Q: The target is an acetolactate synthase small subunit-like ACT domain-containing protein from unclassified Acidobacteriota.

Target sequence: MHGIAIYFFNIPGAMMRVLNCFTRRGLIIQAVWCAPLGDRHRATVLVEAKAITVEQIVRELKSTVGVDSVQVLEKPQAEQLTQSHAEVTNGTNGSTVVKLSGPAEENRYLLEWLGAK

Starting antibody Fv, with heavy and light chains each numbered sequentially: VH: QVQLQESGPGLVKPSQTLSLTCTVSAYSISGGFDWNWIRQHPGKGLEWIGYINGDGITNYNPSLKSRVTISRDTSKNQFSLKLSSVTAADTAVYYCARLSTLSRDQSWGQGTTLTVSS VL: DIQMTQSPSSLSASVGDRVTITCRASQNIYRILAWYQQKPGKVPKPLIYSASKLESGVPSRFSGSGSGTDFTLTISSLQPEDVATYFCHQSLRIPKTFGAGTKLELK

Predicted starting complex, target first:
């Protein structure tokens, strides 16, 4: 199990080109987290693959238009992502409540971005 | 208001390593932006040296990559530039900056002049 | 590498003139372009981000346009304080690059 963080400009087609680096190899994407981060988007992709295949994906990602940084997450971080989930409940006054469980880093970035608005 | 301030020596001898530090206030360098070093040679344009992002990932100008290291100290909210094996061609004004081409969240330091001389 | 070619390299204009400065990227950079103003001895000042959006505090006589490879900075009515060198900048691809600059002077 590997987690891969991709930092990219969300130009037309970029998100699909990023995901295609995985799917064109026949890999099943186990999970994706993606949100704005500064003047970029950060996507974290969780996939099962051999280490050599991950190295090939990272090289392809780095040459993909819009992508400027790629990081392979350390194994403990990747394993924590497999336990991430969201609970959606109805709040009072017709609101929707979303409870996030998972790695604090991914949740912190989202909360910081939402709080800046 | 994010503020950046460069510090370091104004004069360095040839073959030494230049070391500059940028102190950032009013925003965490672990946030969502790139923290850049840029230089301007006398009478010339701007040259991007490299950045470190909020997660500690670095990218460098390929023309300088063999001599450049950018690092950070998150406890002091600082990021630093080391440029090894300097020559007279490295004489320039050095800026640290939070660059953002897609948002108004840009901020530049005041710049520090580096002279490489015997 | 993406080369940023500015033209003209210098120009002179009178107060009240409309001034146009162009920037051409060697590859499609979409709208990932910024404009900076630099006065002698000063740090570059951000003017335009995302090709056409004004930075905070920038006078409305400044405007930017374009996408893809061809971009324009326009000053609708030149003022004395606009005497400066103007740079374009792309950040889509590493190395991030700047144009060589356009020096604007008063007649």
């Amino acid at each position: 199990m590997h987690g891969i963080a991709i930092y990219f400009f969300n130009i037309p087609g970029a998100m699909m080109r990023v995901l295609n680096c995985f799917t064109r190899r026949g890999l099943i994407i186990q999970a994706v987290w993606c949100a704005p981060l500064g003047d970029r988007h950060r996507a974290t992709v969780l996939v099962e693959a051999k280490a050599i295949t991950v190295e090939q994906i990272v090289r392809e990602l780095k040459s993909t238009v819009g992508v400027d940084s790629v990081q392979v997450l350390e194994k403990p971080q990747a394993e924590q992502l497999t336990q991430s989930h969201a609970e959606v409940t109805n709040g009072t006054n017709g609101s929707t409540v979303v409870k996030l469980s998972g790695p604090a880093e991914e949740n912190r970035y989202l909360l910081e971005w939402l709080g800046a608005k | 208001q994010v503020q950046l301030q460069e510090s370091g020596p104004g004069l360095v001898k040839p073959s030494q390593t230049l070391s500059l530090t940028c102190t950032v206030s009013a925003y965490s360098i672990s946030g969502g932006f790139d923290w850049n070093w840029i230089r301007q040679h006398p009478g010339k344009g701007l040259e991007w040296i490299g950045y470190i992002n909020g997660d500690g990932i670095t990218n460098y100008n390929p023309s300088l990559k063999s001599r450049v290291t950018i690092s950070r100290d998150t406890s002091k909210n600082q990021f630093s530039l080391k440029l090894s094996s300097v020559t007279a061609a490295d004489t320039a004004v050095y800026y640290c900056a939070r660059l953002s081409t897609l948002s108004r969240d840009q901020s530049w330091g005041q710049g520090t002049t580096l002279t490489v001389s015997s | 590498d993406i080369q940023m070619t500015q033209s003209p390299s210098s120009l002179s204009a009178s107060v009240g003139d409309r001034v146009t400065i162009t920037c051409r990227a060697s590859q499609n950079i979409y709208r990932i372009l910024a404009w900076y103003q630099q006065k002698p001895g000063k740090v570059p000042k951000p003017l335009i981000y995302s090709a056409s959006k004004l930075e905070s505090g920038v006078p409305s006589r400044f405007s930017g346009s374009g996408s893809g490879t061809d971009f324009t900075l326009t000053i609708s009515s030149l003022q004395p304080e606009d005497v400066a060198t103007y740079f374009c900048h792309q950040s889509l691809r590493i190395p991030k690059t700047f144009g060589a600059g356009t020096k604007l002077e008063l007649k």

A: Every structure and effect described here is a computed prediction, not a measurement.

Q: Light I94, in CDR-L3, only grazes target D68. Does I94->K strengthen binding?

A: No, predicted binding stays about the same, and the parent sequence is kept. The lysine forms a salt bridge with target D68 and a hydrogen bond to its backbone. The cost of desolvating and ordering a flexible, charged side chain may cancel that gain.

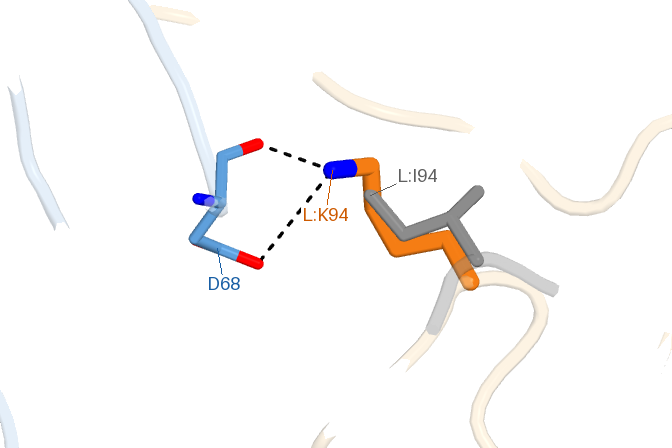
Light I94->K near target D68, with the old side chain gray, the new one orange and target residues blue. The close-ups each come from a single predicted structure, whose polar contacts are dashed; the discussion ignores those that don't recur across predictions.

Q: Heavy G31 in CDR-H1 has no stable contact, I57 in CDR-H2 rests against target Y7, S69 and Q71, and heavy S103 in CDR-H3 brushes target D39. Would a design with G31->S, I57->V and S103->T outcompete the parent sequence?

A: Yes, it is predicted to, and it becomes the parent sequence. Heavy S31 just reaches target L37, the valine keeps target Y7 and Q71, and the threonine sits against target D39. Threonine's extra methyl may improve the fit, but no single mutation can be credited.

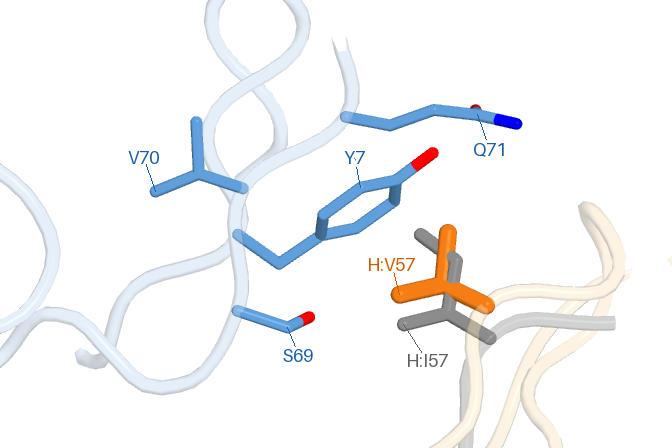
Heavy I57->V beside target Y7, S69, V70 and Q71.

Q: Light I32, in CDR-L1, lies against target F9 and I11. How does I32->V alter the interaction?

A: The modelled interaction is essentially unaltered, so isoleucine stays. Valine loses target I11 but still covers F9, suggesting that the I11 contact is dispensable at this position.

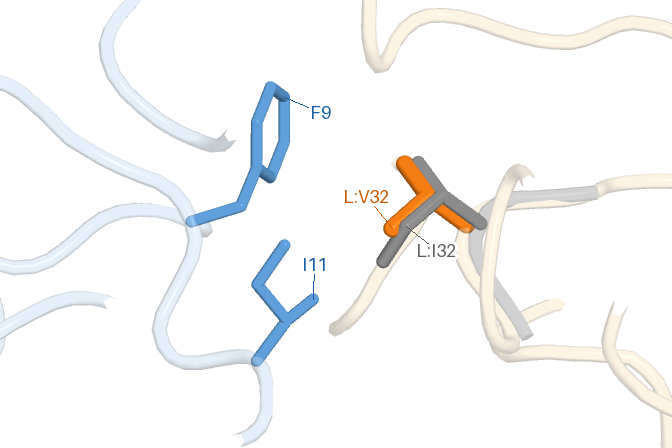
Light I32->V beside target F9 and I11.

Q: Light L92, in CDR-L3, also leans on target F9. Does L92->H strengthen binding?

A: No, predicted binding gets weaker, and leucine is kept. Histidine trades that contact for a hydrogen bond to the backbone of target G66, while light R93 bonds to the backbone of target S63 and T64. Light Y30 moves from target P12 to V65, and heavy Y51 loses its packing against target D68. The new polar contacts apparently cannot repay the lost hydrophobic fit.

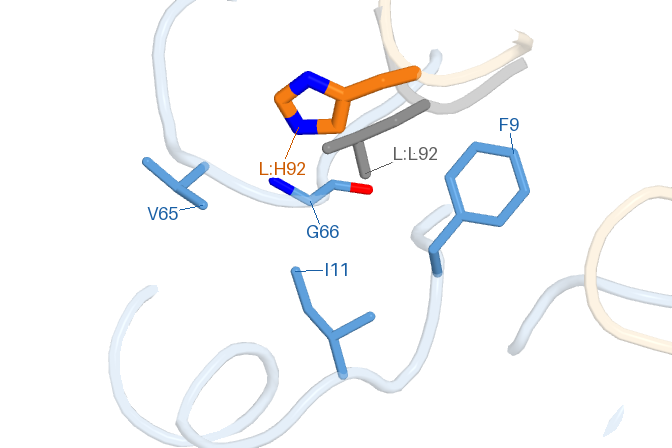
Light L92->H among target F9, I11, V65 and G66.

Q: Back at light I94, with its glancing contact to target D68, would I94->T outcompete the parent sequence?

A: Yes, it is expected to, and the mutation is carried forward. Threonine also only grazes target D68, so the contacts do not explain the gain. A small polar group may suit this acidic edge better than hydrophobic isoleucine or long, charged lysine.

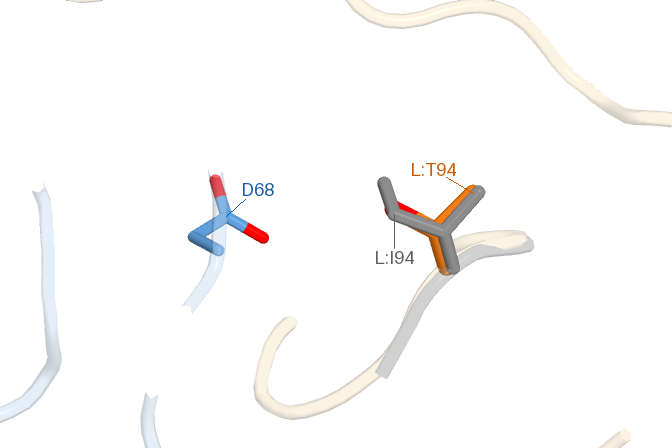
Light I94->T next to target D68.

Q: In heavy CDR-H1, Y27 has no lasting contact and F33 rests on target G38. Heavy Y51, in CDR-H2, lies against target D68 and hydrogen bonds to D68 and S69. How do Y27->L, F33->H and Y51->M together alter the interaction?

A: The predicted interaction is diminished, and none is kept. Heavy L27 and H33 make no stable contact, and M51 only skims target R40 and D68. CDR-H3 also rearranges its hold on target D39. Losing the tyrosine's hydrogen bonds and the phenylalanine's packing probably hurts, though the effects cannot be separated.

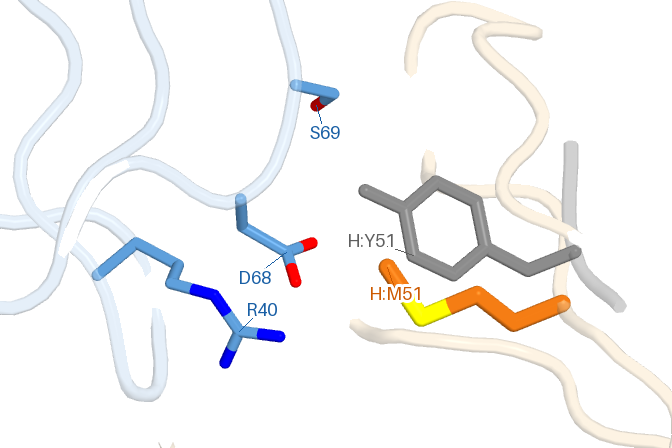
Heavy Y51->M near target R40, D68 and S69.

Q: Heavy D55, in CDR-H2, forms a salt bridge with target R42, and both touches and hydrogen bonds to target Y7. Does D55->L strengthen binding?

A: No, predicted binding gets much weaker, so aspartate stays. Leucine lies against target Y7 and R42 but can form neither polar bond. Heavy N53 gains contacts with target Y7 and S69, but heavy Y51 loses its bond to S69, and heavy V57 slips from target Y7 and Q71 onto S69. This site seems to need the carboxylate's charge and hydrogen bonding.

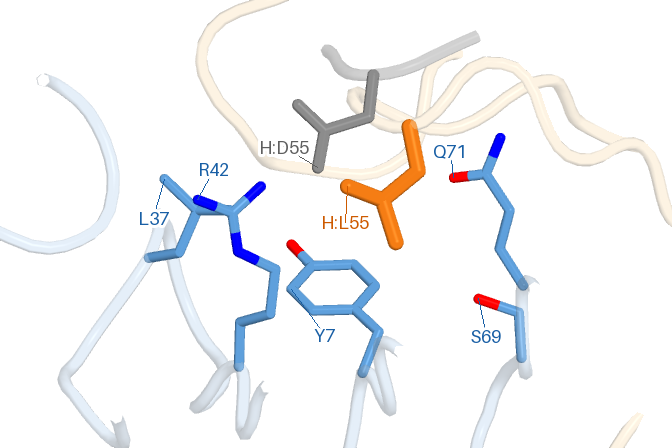
Heavy D55->L among target Y7, L37, R42, S69 and Q71.

Q: Heavy D34, in CDR-H1, makes a salt bridge with target R40 and sits near the like charges of target D39 and D68. Would D34->W outcompete the parent sequence?

A: Yes, by prediction it would, and this design becomes the parent sequence. Tryptophan spreads across target Y7, L37 and R40. Heavy D55 gains a hydrogen bond to target Y109, though it also nears the acidic E105, and the backbone of heavy L102 bonds to target D39. Broad packing and relief of repulsion probably outweigh the lost salt bridge.

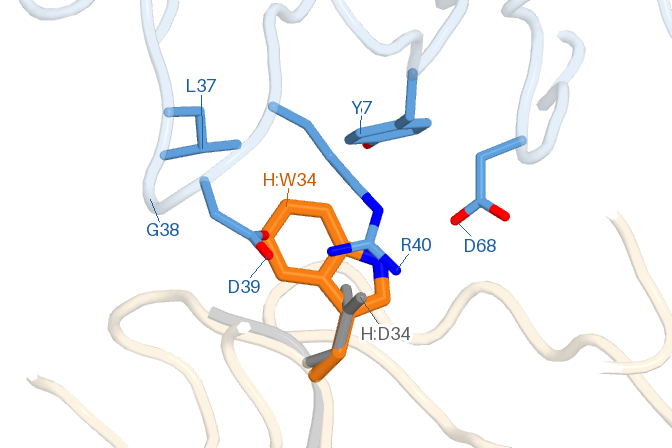
Heavy D34->W among target Y7, L37, D39, R40 and D68.

Q: Heavy N53, in CDR-H2, lightly contacts target Y7. How does N53->M alter the interaction?

A: The computed interaction is diminished, and asparagine remains. Methionine settles against target Y7, but heavy W34 and D55 lose their packing there, and D55 loses its salt bridge with target R42. The longer side chain appears to displace more useful neighbors.

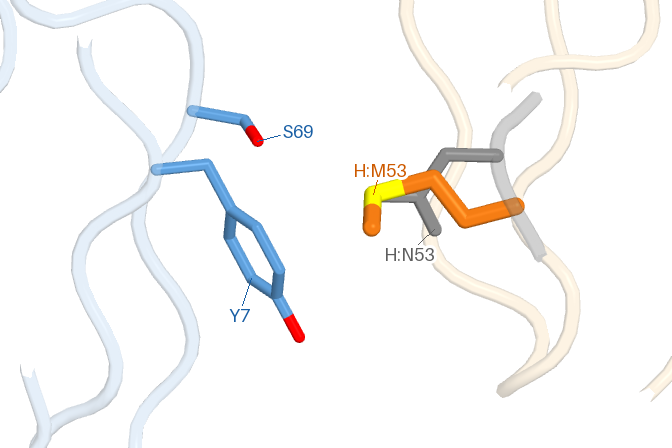
Heavy N53->M beside target Y7 and S69.

Q: In CDR-L3, light S91 brushes target F9 and D68, light R93 brushes target V65, and light K96 forms a salt bridge with target D68 near the positive R40. Do S91->F, R93->F and K96->H together strengthen binding?

A: No, modelled binding is far weaker, and all three are dropped. Light F91 only grazes target F9, light F93 has no steady partner, and light H96 just reaches target R40. Light I32 and L92 pick up target I11 and heavy W34 bonds to target D68, but heavy L102 loses its backbone bond to target D39. The missing salt bridge is a plausible cause, though it is not isolated.

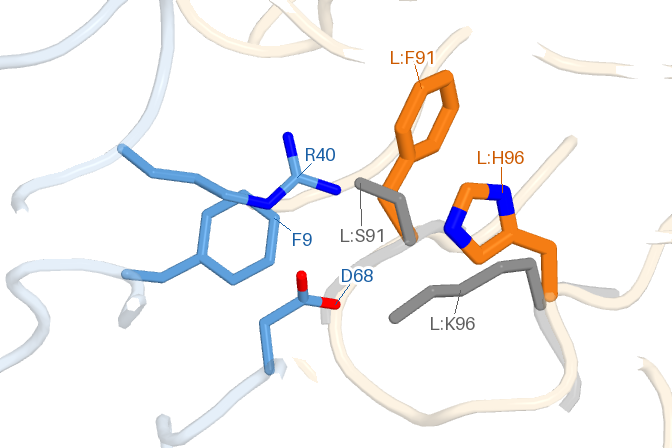
Light K96->H and S91->F near target F9, R40 and D68.

Q: Heavy Y51 bonds to target D68 and S69, and heavy D55 to target Y7, R42 and Y109. Heavy L102, in CDR-H3, lies against target F9 and D39, with a backbone bond to the latter. Would a design with Y51->V, D55->Y and L102->I outcompete the parent sequence?

A: No, it is predicted to lose by a wide margin, so the parent sequence stands. Valine makes no stable contact, tyrosine rests on target L37 instead, and isoleucine keeps the packing without the backbone bond. Heavy W34 also loses target L37. Dismantling the CDR-H2 polar network is the likely cause, consistent with the earlier D55->L result, although each mutation's share is unknown.

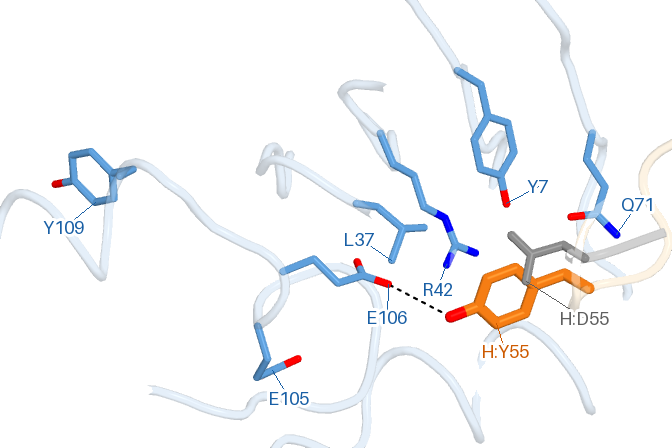
Heavy D55->Y among target Y7, L37, R42, E105 and Y109.

Q: Heavy N59, in CDR-H2, hydrogen bonds to the backbone of target D68. How does N59->V alter the interaction?

A: It leaves the predicted interaction about the same, and asparagine is retained. Valine only skims target D68 and S69, so that hydrogen bond seems to add little.

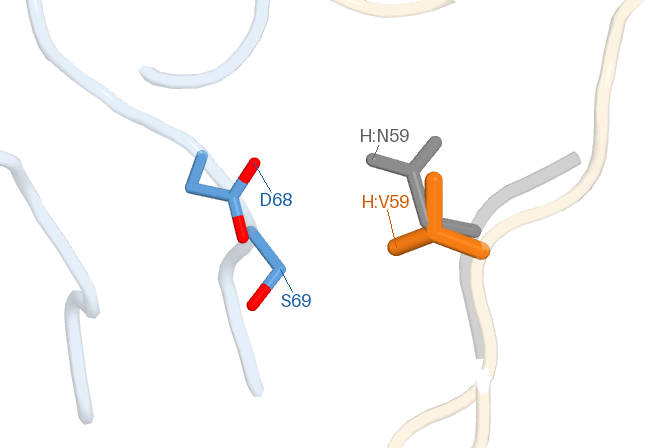
Heavy N59->V beside target D68 and S69.

Q: Light Y30, in CDR-L1, covers target I11 and P12. Does Y30->K strengthen binding?

A: No, binding is predicted to weaken sharply, and tyrosine stays. The antibody shifts on the target, with the lysine pairing with target D68 near the positive R40, and heavy D55 loses its bond to target Y109. The aromatic ring probably helps hold the antibody's orientation through that hydrophobic patch.

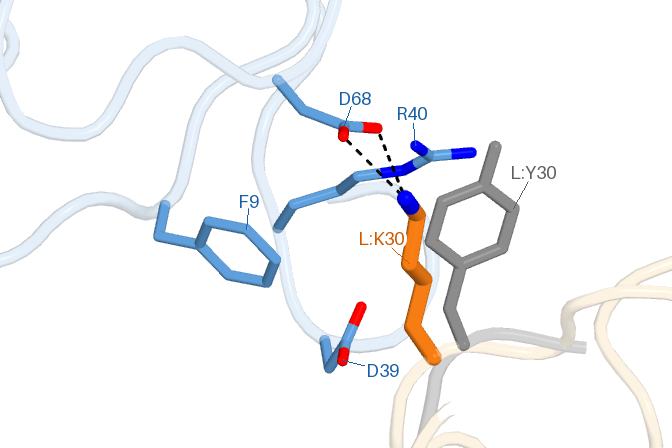
Light Y30->K near target F9, D39, R40 and D68, with the old binder overlaid on the new pose.

Q: Light S91 has only faint contact with target F9 and D68. Would S91->N outcompete the parent sequence?

A: Plausibly not; they look evenly matched in the predictions, and serine is kept. Asparagine brushes target F9, D39 and R40, apparently exchanging one marginal set of contacts for another.

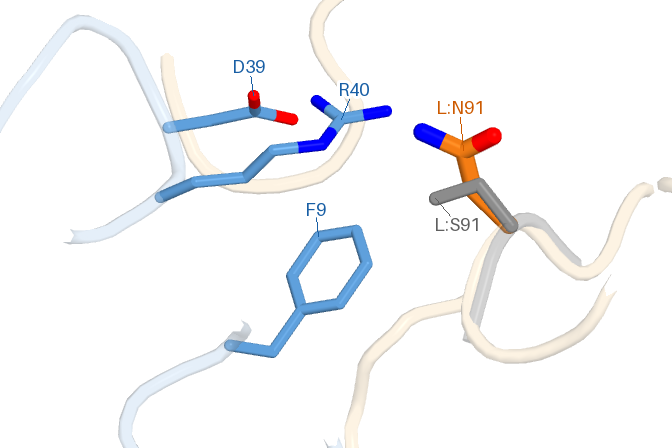
Light S91->N near target F9, D39 and R40.

Q: Which design comes out best overall?

A: The one carrying heavy G31->S, D34->W, I57->V and S103->T with light I94->T. It is predicted to bind far better than the start, and its interface is modelled with confidence.

Final sequence: VH: QVQLQESGPGLVKPSQTLSLTCTVSAYSISSGFWWNWIRQHPGKGLEWIGYINGDGVTNYNPSLKSRVTISRDTSKNQFSLKLSSVTAADTAVYYCARLSTLTRDQSWGQGTTLTVSS VL: DIQMTQSPSSLSASVGDRVTITCRASQNIYRILAWYQQKPGKVPKPLIYSASKLESGVPSRFSGSGSGTDFTLTISSLQPEDVATYFCHQSLRTPKTFGAGTKLELK

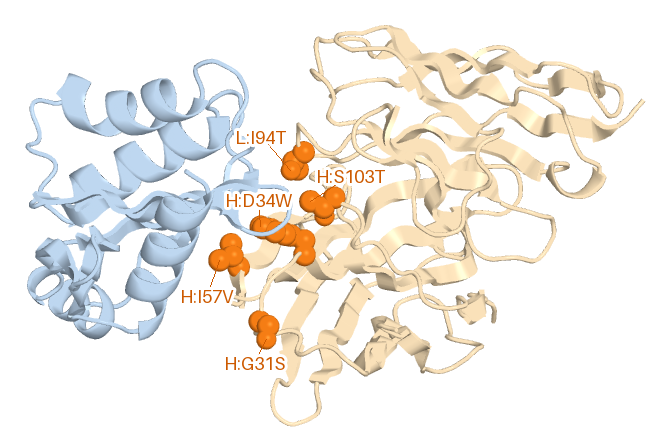
The final complex, with the target pale blue, the binder pale orange and side chains that differ from the start as orange spheres.

Q: What does this target want from a binder?

A: The predictions favor a large aromatic at heavy 34, against target Y7, L37 and R40, and an aspartate at heavy 55 to bond with target Y7, R42 and Y109. They also favor hydrophobic cover for target F9, I11 and P12, notably from light Y30 and L92, and a small polar threonine at light 94. Heavy Y51 and light K96 supply polar partners for target D68, and CDR-H3 holds target D39, though the evidence for these comes from combined mutations. Light 32, light 91 and heavy 59 tolerate modest changes.

The predictions disfavor replacing the CDR-H2 polar network with hydrophobic bulk, crowding target Y7 from heavy 53, and putting polar or charged residues on the hydrophobic patch. A new salt bridge or hydrogen bond is not enough by itself, especially when it costs existing packing.